# Designing a minibinder against a TerB family protein

A tryptophan is the most distinctive residue of this site, a largely helical surface on a TerB family tellurite resistance protein from Maribacter. All structures and binding changes here are computational predictions, not observations.

Target sequence: MENKTAQLYYHIGILFYAIAMADKKVHEEEYNKLKILLRQKWLQYPDIDEKTNKDNALEIYNAFTKMLEQGTDSEECFNRYRTYFLKNKPKFTDELKALIWETGQSIATSFAKKNKSELVILAKLRILFQD

Starting binder: QALSREEILRRQLRLGRRWALNDEDDDEDDEEDEDDDDAEVDAAFTEEMLLRLIYIFRKRGELRFFRIFKRRYRRMLRRRAQ

Computed backbone of the complex, before any changes:
Amino acid sequence: MENKTAQLYYHIGILFYAIAMADKKVHEEEYNKLKILLRQKWLQYPDIDEKTNKDNALEIYNAFTKMLEQGTDSEECFNRYRTYFLKNKPKFTDELKALIWETGQSIATSFAKKNKSELVILAKLRILFQD
Amino acid sequence: QALSREEILRRQLRLGRRWALNDEDDDEDDEEDEDDDDAEVDAAFTEEMLLRLIYIFRKRGELRFFRIFKRRYRRMLRRRAQ
């Protein structure tokens, strides 16, 4: 059977890709922001040992990179994440949701100035996390 | 009676509408927004979604997001009045 923990972090990775790809282009700066945040926040996720945190962060990174290589549609990736989230709600602790939100918001550029597509995805994510 | 999900939603919509219709904040907002050309983005937000977002972001103290969705909600109302 598939590793259920790997599925969790795979779907988090495609969510971050959906946010970054919302305007139909991923700038290298956004990609580098993701790498920095994975190192700074995801490697230090509490109550999980360092080796497991590394594997989880790598899964996020690999999923993002795979979607980028394939040129997958942003809305398709968000819908796959949403379907997974709704079927797996107990896996998304409050701490995990907060880190996902902080990371996704950091990937998005300032949406007040220009980026309505990232605004749509962030808004949908905020509503999705409201229990 | 316990709060059902529908009762929670009604409270959010009621407060979101109240906060969206408060005129005291609007006269200060001179930001020009380039959202008038993107009908696909406008179609992504239903009235219910806008009111929930207004409530959520105001409640969380995220005033920049709150003002963005307040402006979109008020624009939606103006278009309906046409």
């Amino acid at each position: 059977m598939e590793n259920k923990t790997a599925q969790l972090y795979y779907h988090i990775g495609i969510l971050f890709y959906a946010i970054a790809m919302a305007d139909k282009k991923v700038h290298e700066e956004e990609y580098n922001k993701l790498k920095i945040l994975l190192r700074q926040k995801w490697l230090q996720y509490p109550d999980i040992d360092e080796k497991t945190n590394k594997d989880n962060a790598l899964e996020i990174y690999n999923a993002f990179t795979k979607m980028l290589e394939q040129g997958t549609d942003s809305e398709e990736c968000f819908n796959r994440y949403r379907t997974y989230f709704l079927k797996n709600k107990p896996k998304f602790t409050d701490e995990l949701k907060a880190l996902i939100w902080e990371t996704g918001q950091s990937i998005a550029t300032s949406f007040a100035k220009k980026n309505k597509s990232e605004l749509v995805i962030l808004a949908k994510l905020r509503i999705l996390f409201q229990d | 009676q316990a709060l059902s999900r529908e009762e929670i939603l009604r409270r959010q919509l009621r407060l979101g509408r109240r906060w969206a219709l408060n005129d005291e904040d609007d006269d200060e907002d001179d930001e020009e927004d380039e959202d008038d050309d993107d009908a696909e983005v406008d179609a992504a937000f239903t009235e219910e979604m806008l009111l929930r977002l207004i409530y959520i972001f105001r409640k969380r103290g995220e005033l920049r997001f709150f003002r963005i969705f307040k402006r979109r909600y008020r624009r939606m109302l103006r278009r309906r009045a046409q």

Initially, binder helices 3 and 4 lie against target residues including Trp101, Leu119, Ala123, Arg126 and Ile127, while an acidic binder loop reaches target Lys116. Each candidate makes replacements in the incumbent, the best binder so far.

## The helical face and its rim

Q: What is the predicted binding outcome of Ile8Glu with Arg64Asp?

A: Greatly improved binding, and this candidate becomes the incumbent. Position 8, in helix 1, has no steady target contact either way. In helix 4, Arg64 grazes target Ala112, whereas Asp64 makes no lasting contact. Binder Phe65 and Ile68 leave target Phe111, and Phe65 gains target Leu122. Added negative charge may suit this lysine-rich site, but the contacts do not explain so large a gain.

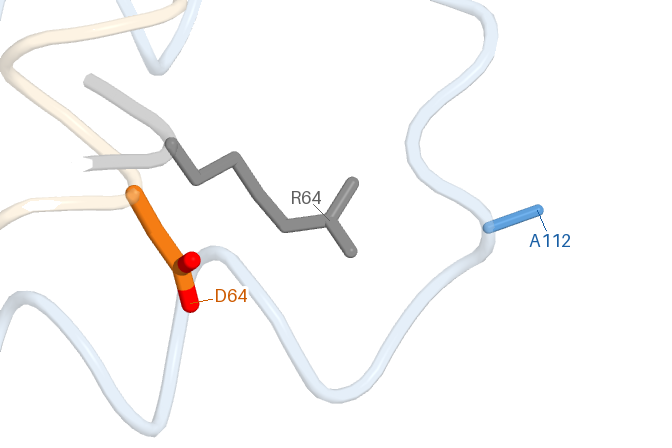
Arg64Asp near target Ala112, with the old side chain gray, the new one orange and target residues blue. The close-ups each come from a single predicted structure, whose polar contacts are dashed; the text goes by what most predictions agree on, which may be fewer bonds.

Q: Is the Ala44Glu, Ile56Val candidate predicted to be a better binder than the incumbent?

A: No, a poorer one. In helix 2, Glu44 keeps alanine's contact with target Val120 and adds a salt bridge to target Lys124. In helix 3, the smaller Val56 still meets target Arg126 and Gln130. Binder Met49 loses target Ile127, while binder Arg52 gains it and Asp35 and Asp37 reach target Lys116. Weaker hydrophobic packing may outweigh the new charge pairs.

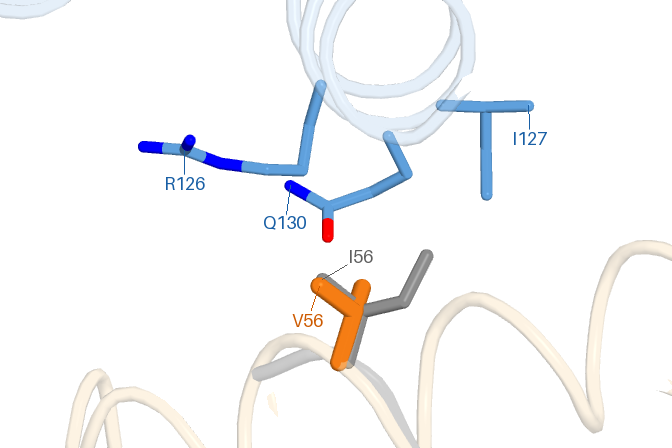
Ile56Val beside target Arg126, Ile127 and Gln130.

Q: Would Leu53Asp, Phe57Trp and Glu62Val be a predicted gain or loss?

A: A large loss, with no reliable bound arrangement. In the incumbent, helix 3 sets Leu53 against target Ala123 and Ile127, and Phe57 against target Trp101 and Arg126, while loop residue Glu62 pairs with that arginine. Burying a charge, enlarging the ring and removing the salt bridge are all plausible costs.

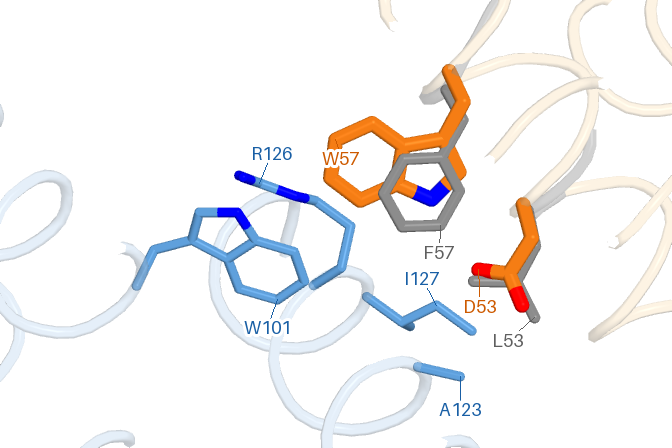
Phe57Trp and Leu53Asp, overlaid on the earlier design's pose, with target Trp101, Ala123, Arg126 and Ile127.

Q: Is the binder expected to bind better with Leu53Phe and Arg60Leu?

A: No, far worse, and its placement is again uncertain. Phenylalanine may be too bulky for leucine's spot on target Ala123 and Ile127. Arg60, also in helix 3, rests against target Arg126 despite their like charges, so replacing it could also contribute.

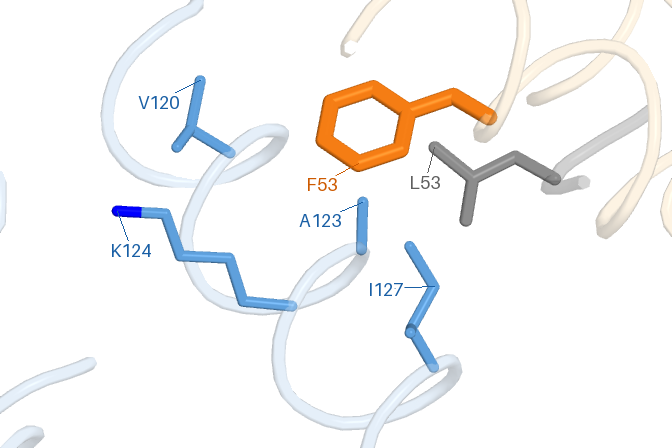
Leu53Phe among target Val120, Ala123, Lys124 and Ile127.

Q: Do Glu34Asp and Arg60Gly undermine the incumbent's predicted binding?

A: Yes, they undermine it. Loop residue 34 gains only a glancing contact with target Lys116. Gly60 removes the like-charge pairing with target Arg126 but also the packing, and binder Ile68 loses target Leu119. Arginine's long side chain may be worth its repulsion, and glycine can destabilize helices.

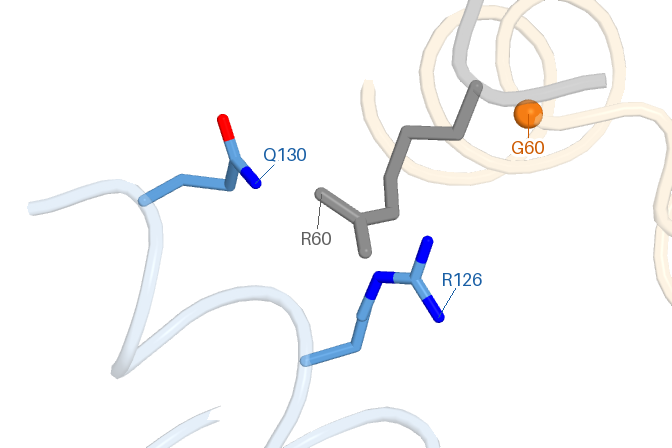
Arg60Gly beside target Arg126 and Gln130.

## Around the target's lysine-rich loop

Q: How is predicted binding affected by Val41Asp and Arg72Ile?

A: It isn't, really, so the incumbent stays. In helix 2, Asp41 keeps valine's contact with target Lys116 and adds a salt bridge. In helix 4, Arg72 brushes target Lys116 and Leu119, and Ile72 brushes only the leucine. An exposed salt bridge may barely repay the cost of displacing water.

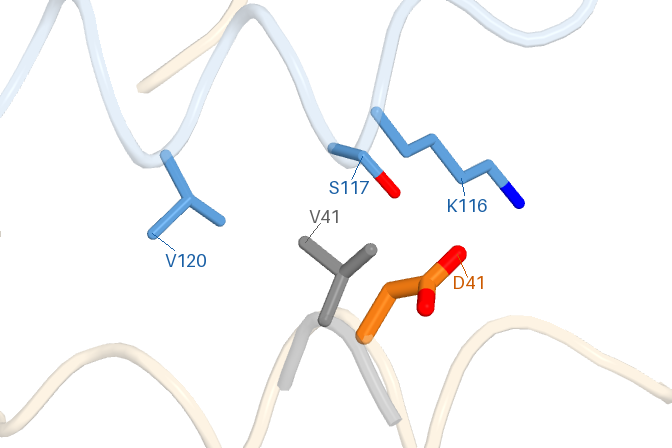
Val41Asp beside target Lys116, Ser117 and Val120.

Q: How would you characterize the computed outcome of Ala39Pro with Arg72Lys?

A: Improved binding, and both carry forward. Lys72 trades arginine's faint contacts for a hydrogen bond to target Asn115. Position 39 stays clear of the target, though proline may steady the start of helix 2. The gain comes despite binder Glu62 losing its salt bridge to target Arg126, and binder Phe65 and Ile68 leaving target Leu122 and Leu119, respectively.

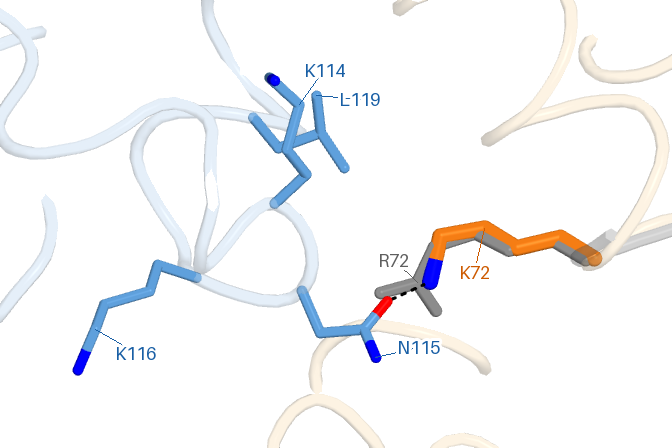
Arg72Lys near target Lys114, Asn115, Lys116 and Leu119.

## The face of helix 3

Q: Does the Met49Arg, Phe57Met candidate make a better binder in the predictions?

A: No, a much poorer one, and it docks differently. Met49 originally covers target Ile127, and Phe57 meets target Trp101 and Arg126. Now Arg49 hydrogen-bonds to target Asn62 and touches Thr65, while Met57 lies on target Leu68. Adding charge and removing an aromatic ring probably spoil the fit to the original patch.

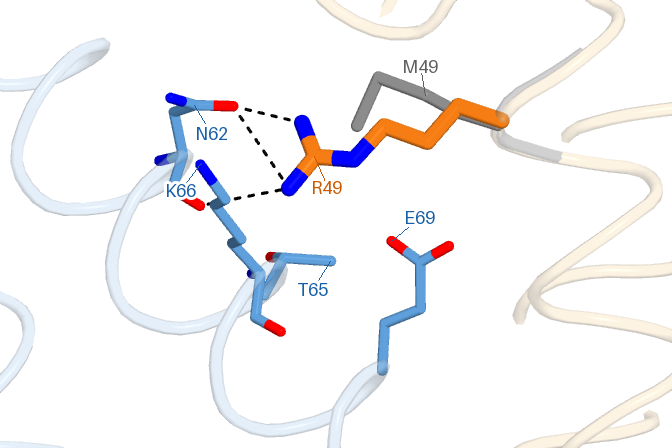
Met49Arg, with the old binder overlaid on the new pose, near target Asn62, Thr65, Lys66 and Glu69.

## Helix 1 and the binder's loops

Q: Would Glu6Ala with Asp35Ala be a gain or a loss for modelled binding?

A: Neither one. Position 6, in helix 1, stays off the target, and loop residue 35 goes from no steady contact to skimming target Lys116. These acidic side chains seem dispensable.

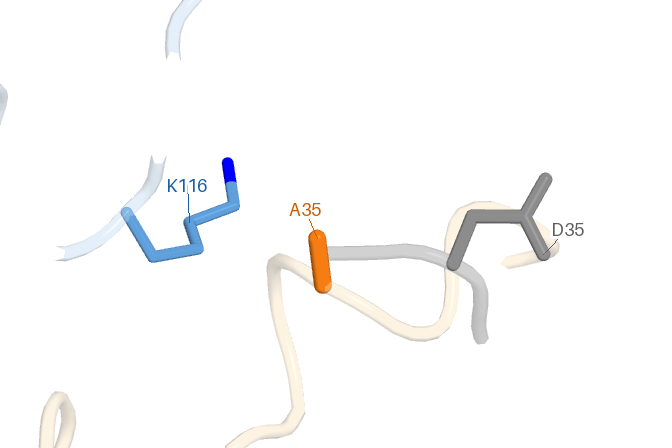
Asp35Ala near target Lys116, with the old binder overlaid on the new pose.

Q: Does the binder bind better in the model with Gln12His, Asp37Glu and Phe45Tyr?

A: No, about the same, and none is kept. His12, in helix 1, loses a faint contact with target Gln130. Loop residue 37 swaps a light touch on target Asn115 for a backbone hydrogen bond with target Lys116. Loop residue Phe45 covers target Leu119, Val120 and Ala123, but the more polar Tyr45 retains only Val120, while binder Leu53 gains target Arg126. Gains and losses may cancel.

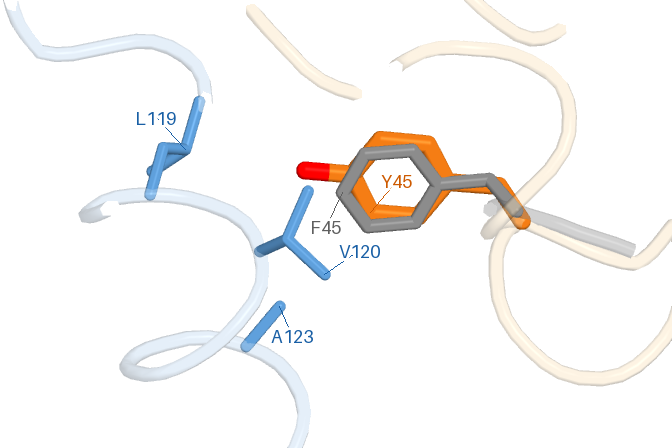
Phe45Tyr beside target Leu119, Val120 and Ala123.

Q: Are Glu6Ala and Leu9Ile expected to undermine the incumbent's binding?

A: No, the candidate keeps pace without displacing it. Neither helix 1 position holds a target contact before or after, which probably explains the tolerance.

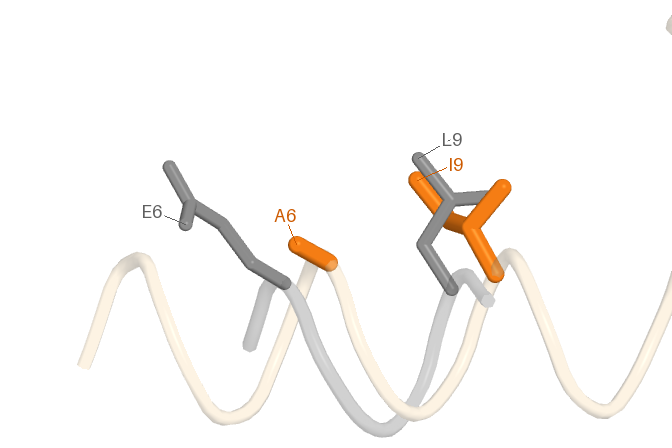
Glu6Ala and Leu9Ile, with no target residue close enough to draw.

Q: How do Leu9Ile, Asp37Ala and Asp38Asn affect predicted binding?

A: Positively, and this becomes the incumbent. Ile9 remains off the target, and Ala37 grazes target Asn115 as aspartate does. Asn38 turns a similar light touch into a hydrogen bond to that residue's backbone. Its amide can donate a hydrogen bond where aspartate cannot, a plausible but unisolated source of the gain.

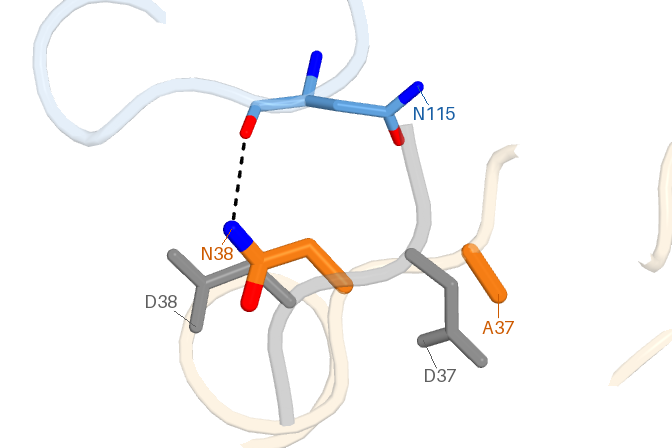
Asp38Asn and Asp37Ala beside target Asn115.

Q: What binding outcome is computed for Asn22Ser, Glu34Ala and Asp35Ala?

A: Essentially unchanged binding, so the incumbent stands. None of these loop residues starts with a steady target contact, and only Ala35 ends up brushing target Lys116. Little appears to be at stake here.

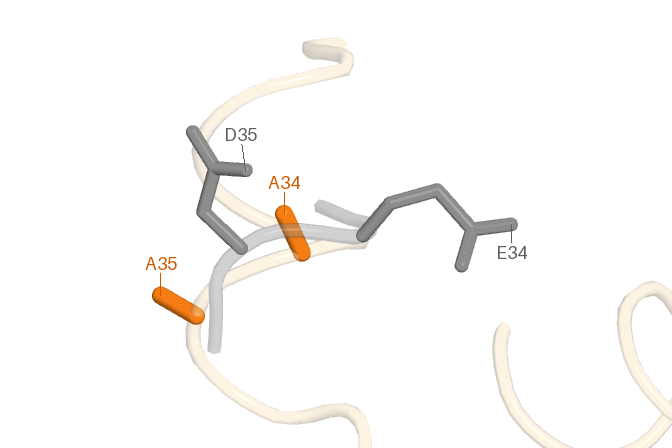
Asp35Ala and Glu34Ala, with no target residue near enough to show.

## Charged and aromatic contacts across the site

Q: Is the Asp33Trp, Ala44Pro candidate expected to be the better binder?

A: No, the poorer one. Loop residue Asp33 forms a salt bridge with target Lys114, whereas Trp33 finds no stable partner. Pro44 still touches target Val120 but may strain helix 2. Binder Glu62 and Phe65 regain target Arg126 and Leu122, respectively, apparently without compensating.

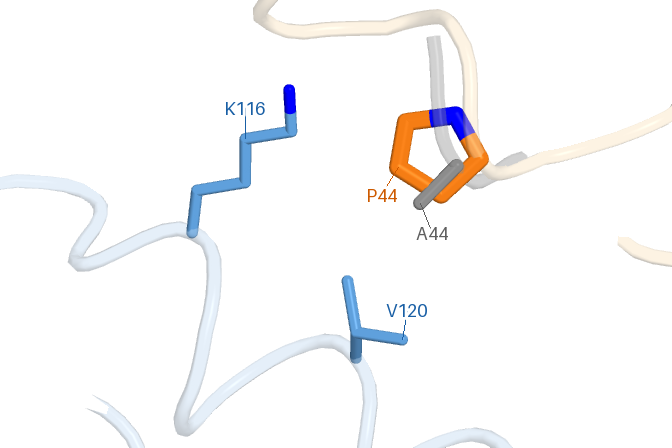
Ala44Pro near target Lys116 and Val120.

Q: Would Asp33Ser with Phe57Tyr be a predicted gain or loss?

A: A large loss. Ser33 gives up the salt bridge to target Lys114. Tyr57 keeps target Arg126 but loses Trp101, and binder Phe65 parts from target Trp101 and Gln105. The added hydroxyl may disrupt this aromatic cluster, though the lost charge pair could share the blame.

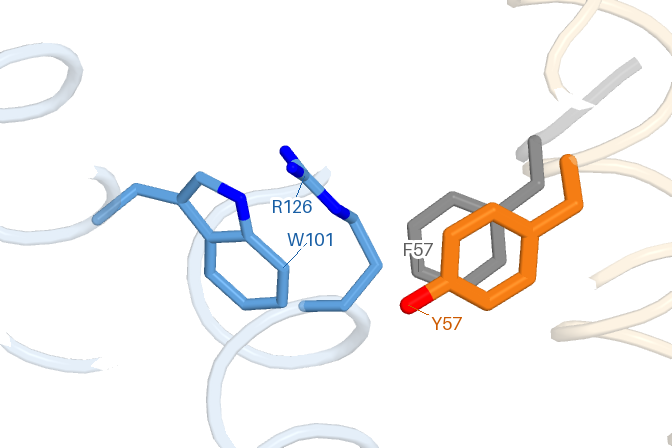
Phe57Tyr beside target Trp101 and Arg126.

Q: Is binding predicted to be better with Phe45Ile and Glu62Val?

A: No, far worse, with no dependable placement on the target. Isoleucine may be unable to span target Leu119, Val120 and Ala123 as Phe45 does. Glu62 only skims target Trp101 and Gln105 in the incumbent, but both candidates carrying Val62 lack a reliable pose, so it is also suspect.

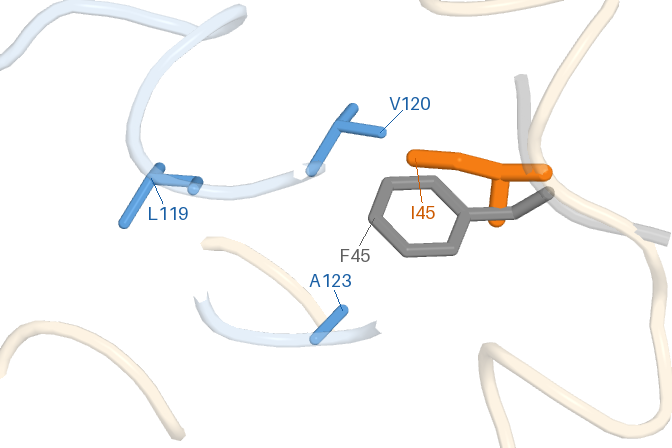
Phe45Ile beside target Leu119, Val120 and Ala123.

## The whole interface

The best design carries Ile8Glu, Leu9Ile, Asp37Ala, Asp38Asn, Ala39Pro, Arg64Asp and Arg72Lys. It is predicted to bind far better than the start, with a confidently modelled interface.

Final binder: QALSREEEIRRQLRLGRRWALNDEDDDEDDEEDEDDANPEVDAAFTEEMLLRLIYIFRKRGELDFFRIFKRKYRRMLRRRAQ

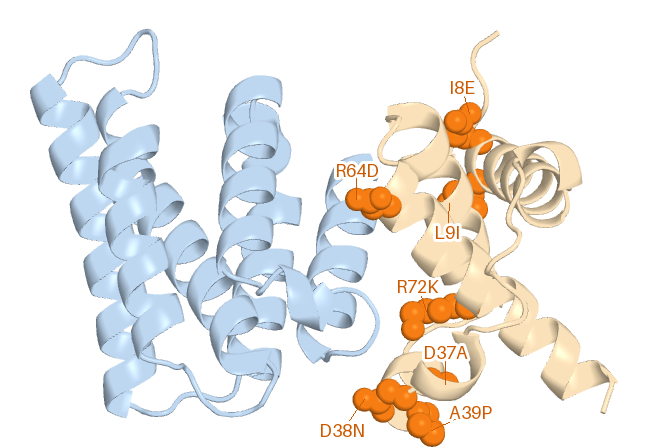
The final complex, with the target pale blue, the binder pale orange and side chains that differ from the start as orange spheres.

The predictions favor a hydrophobic center. Binder Phe57 and Phe65 meet target Trp101, Phe45 and Phe69 cover target Leu119 and Ala123, and the nonaromatic Met49, Leu53 and Ile56 surround target Ile127. Small Ala44 sits on target Val120, and long Arg60 lies along target Arg126.

At the rim they favor polar partners: binder Asp33 for target Lys114, Asn38 for the backbone of target Asn115, and Arg5 and Arg52 for target Asp131. Binder positions 6, 22, 34 and 35 appear tolerant.

Because replacements come in groups, individual blame remains an inference. Still, the predictions argue against charge at binder positions 49 and 53, extra bulk at 53, replacing Phe57, Arg60 or Asp33, isoleucine at 45, valine at 62, and glutamate or proline at 44. They also give little reason to trade central packing for additional salt bridges.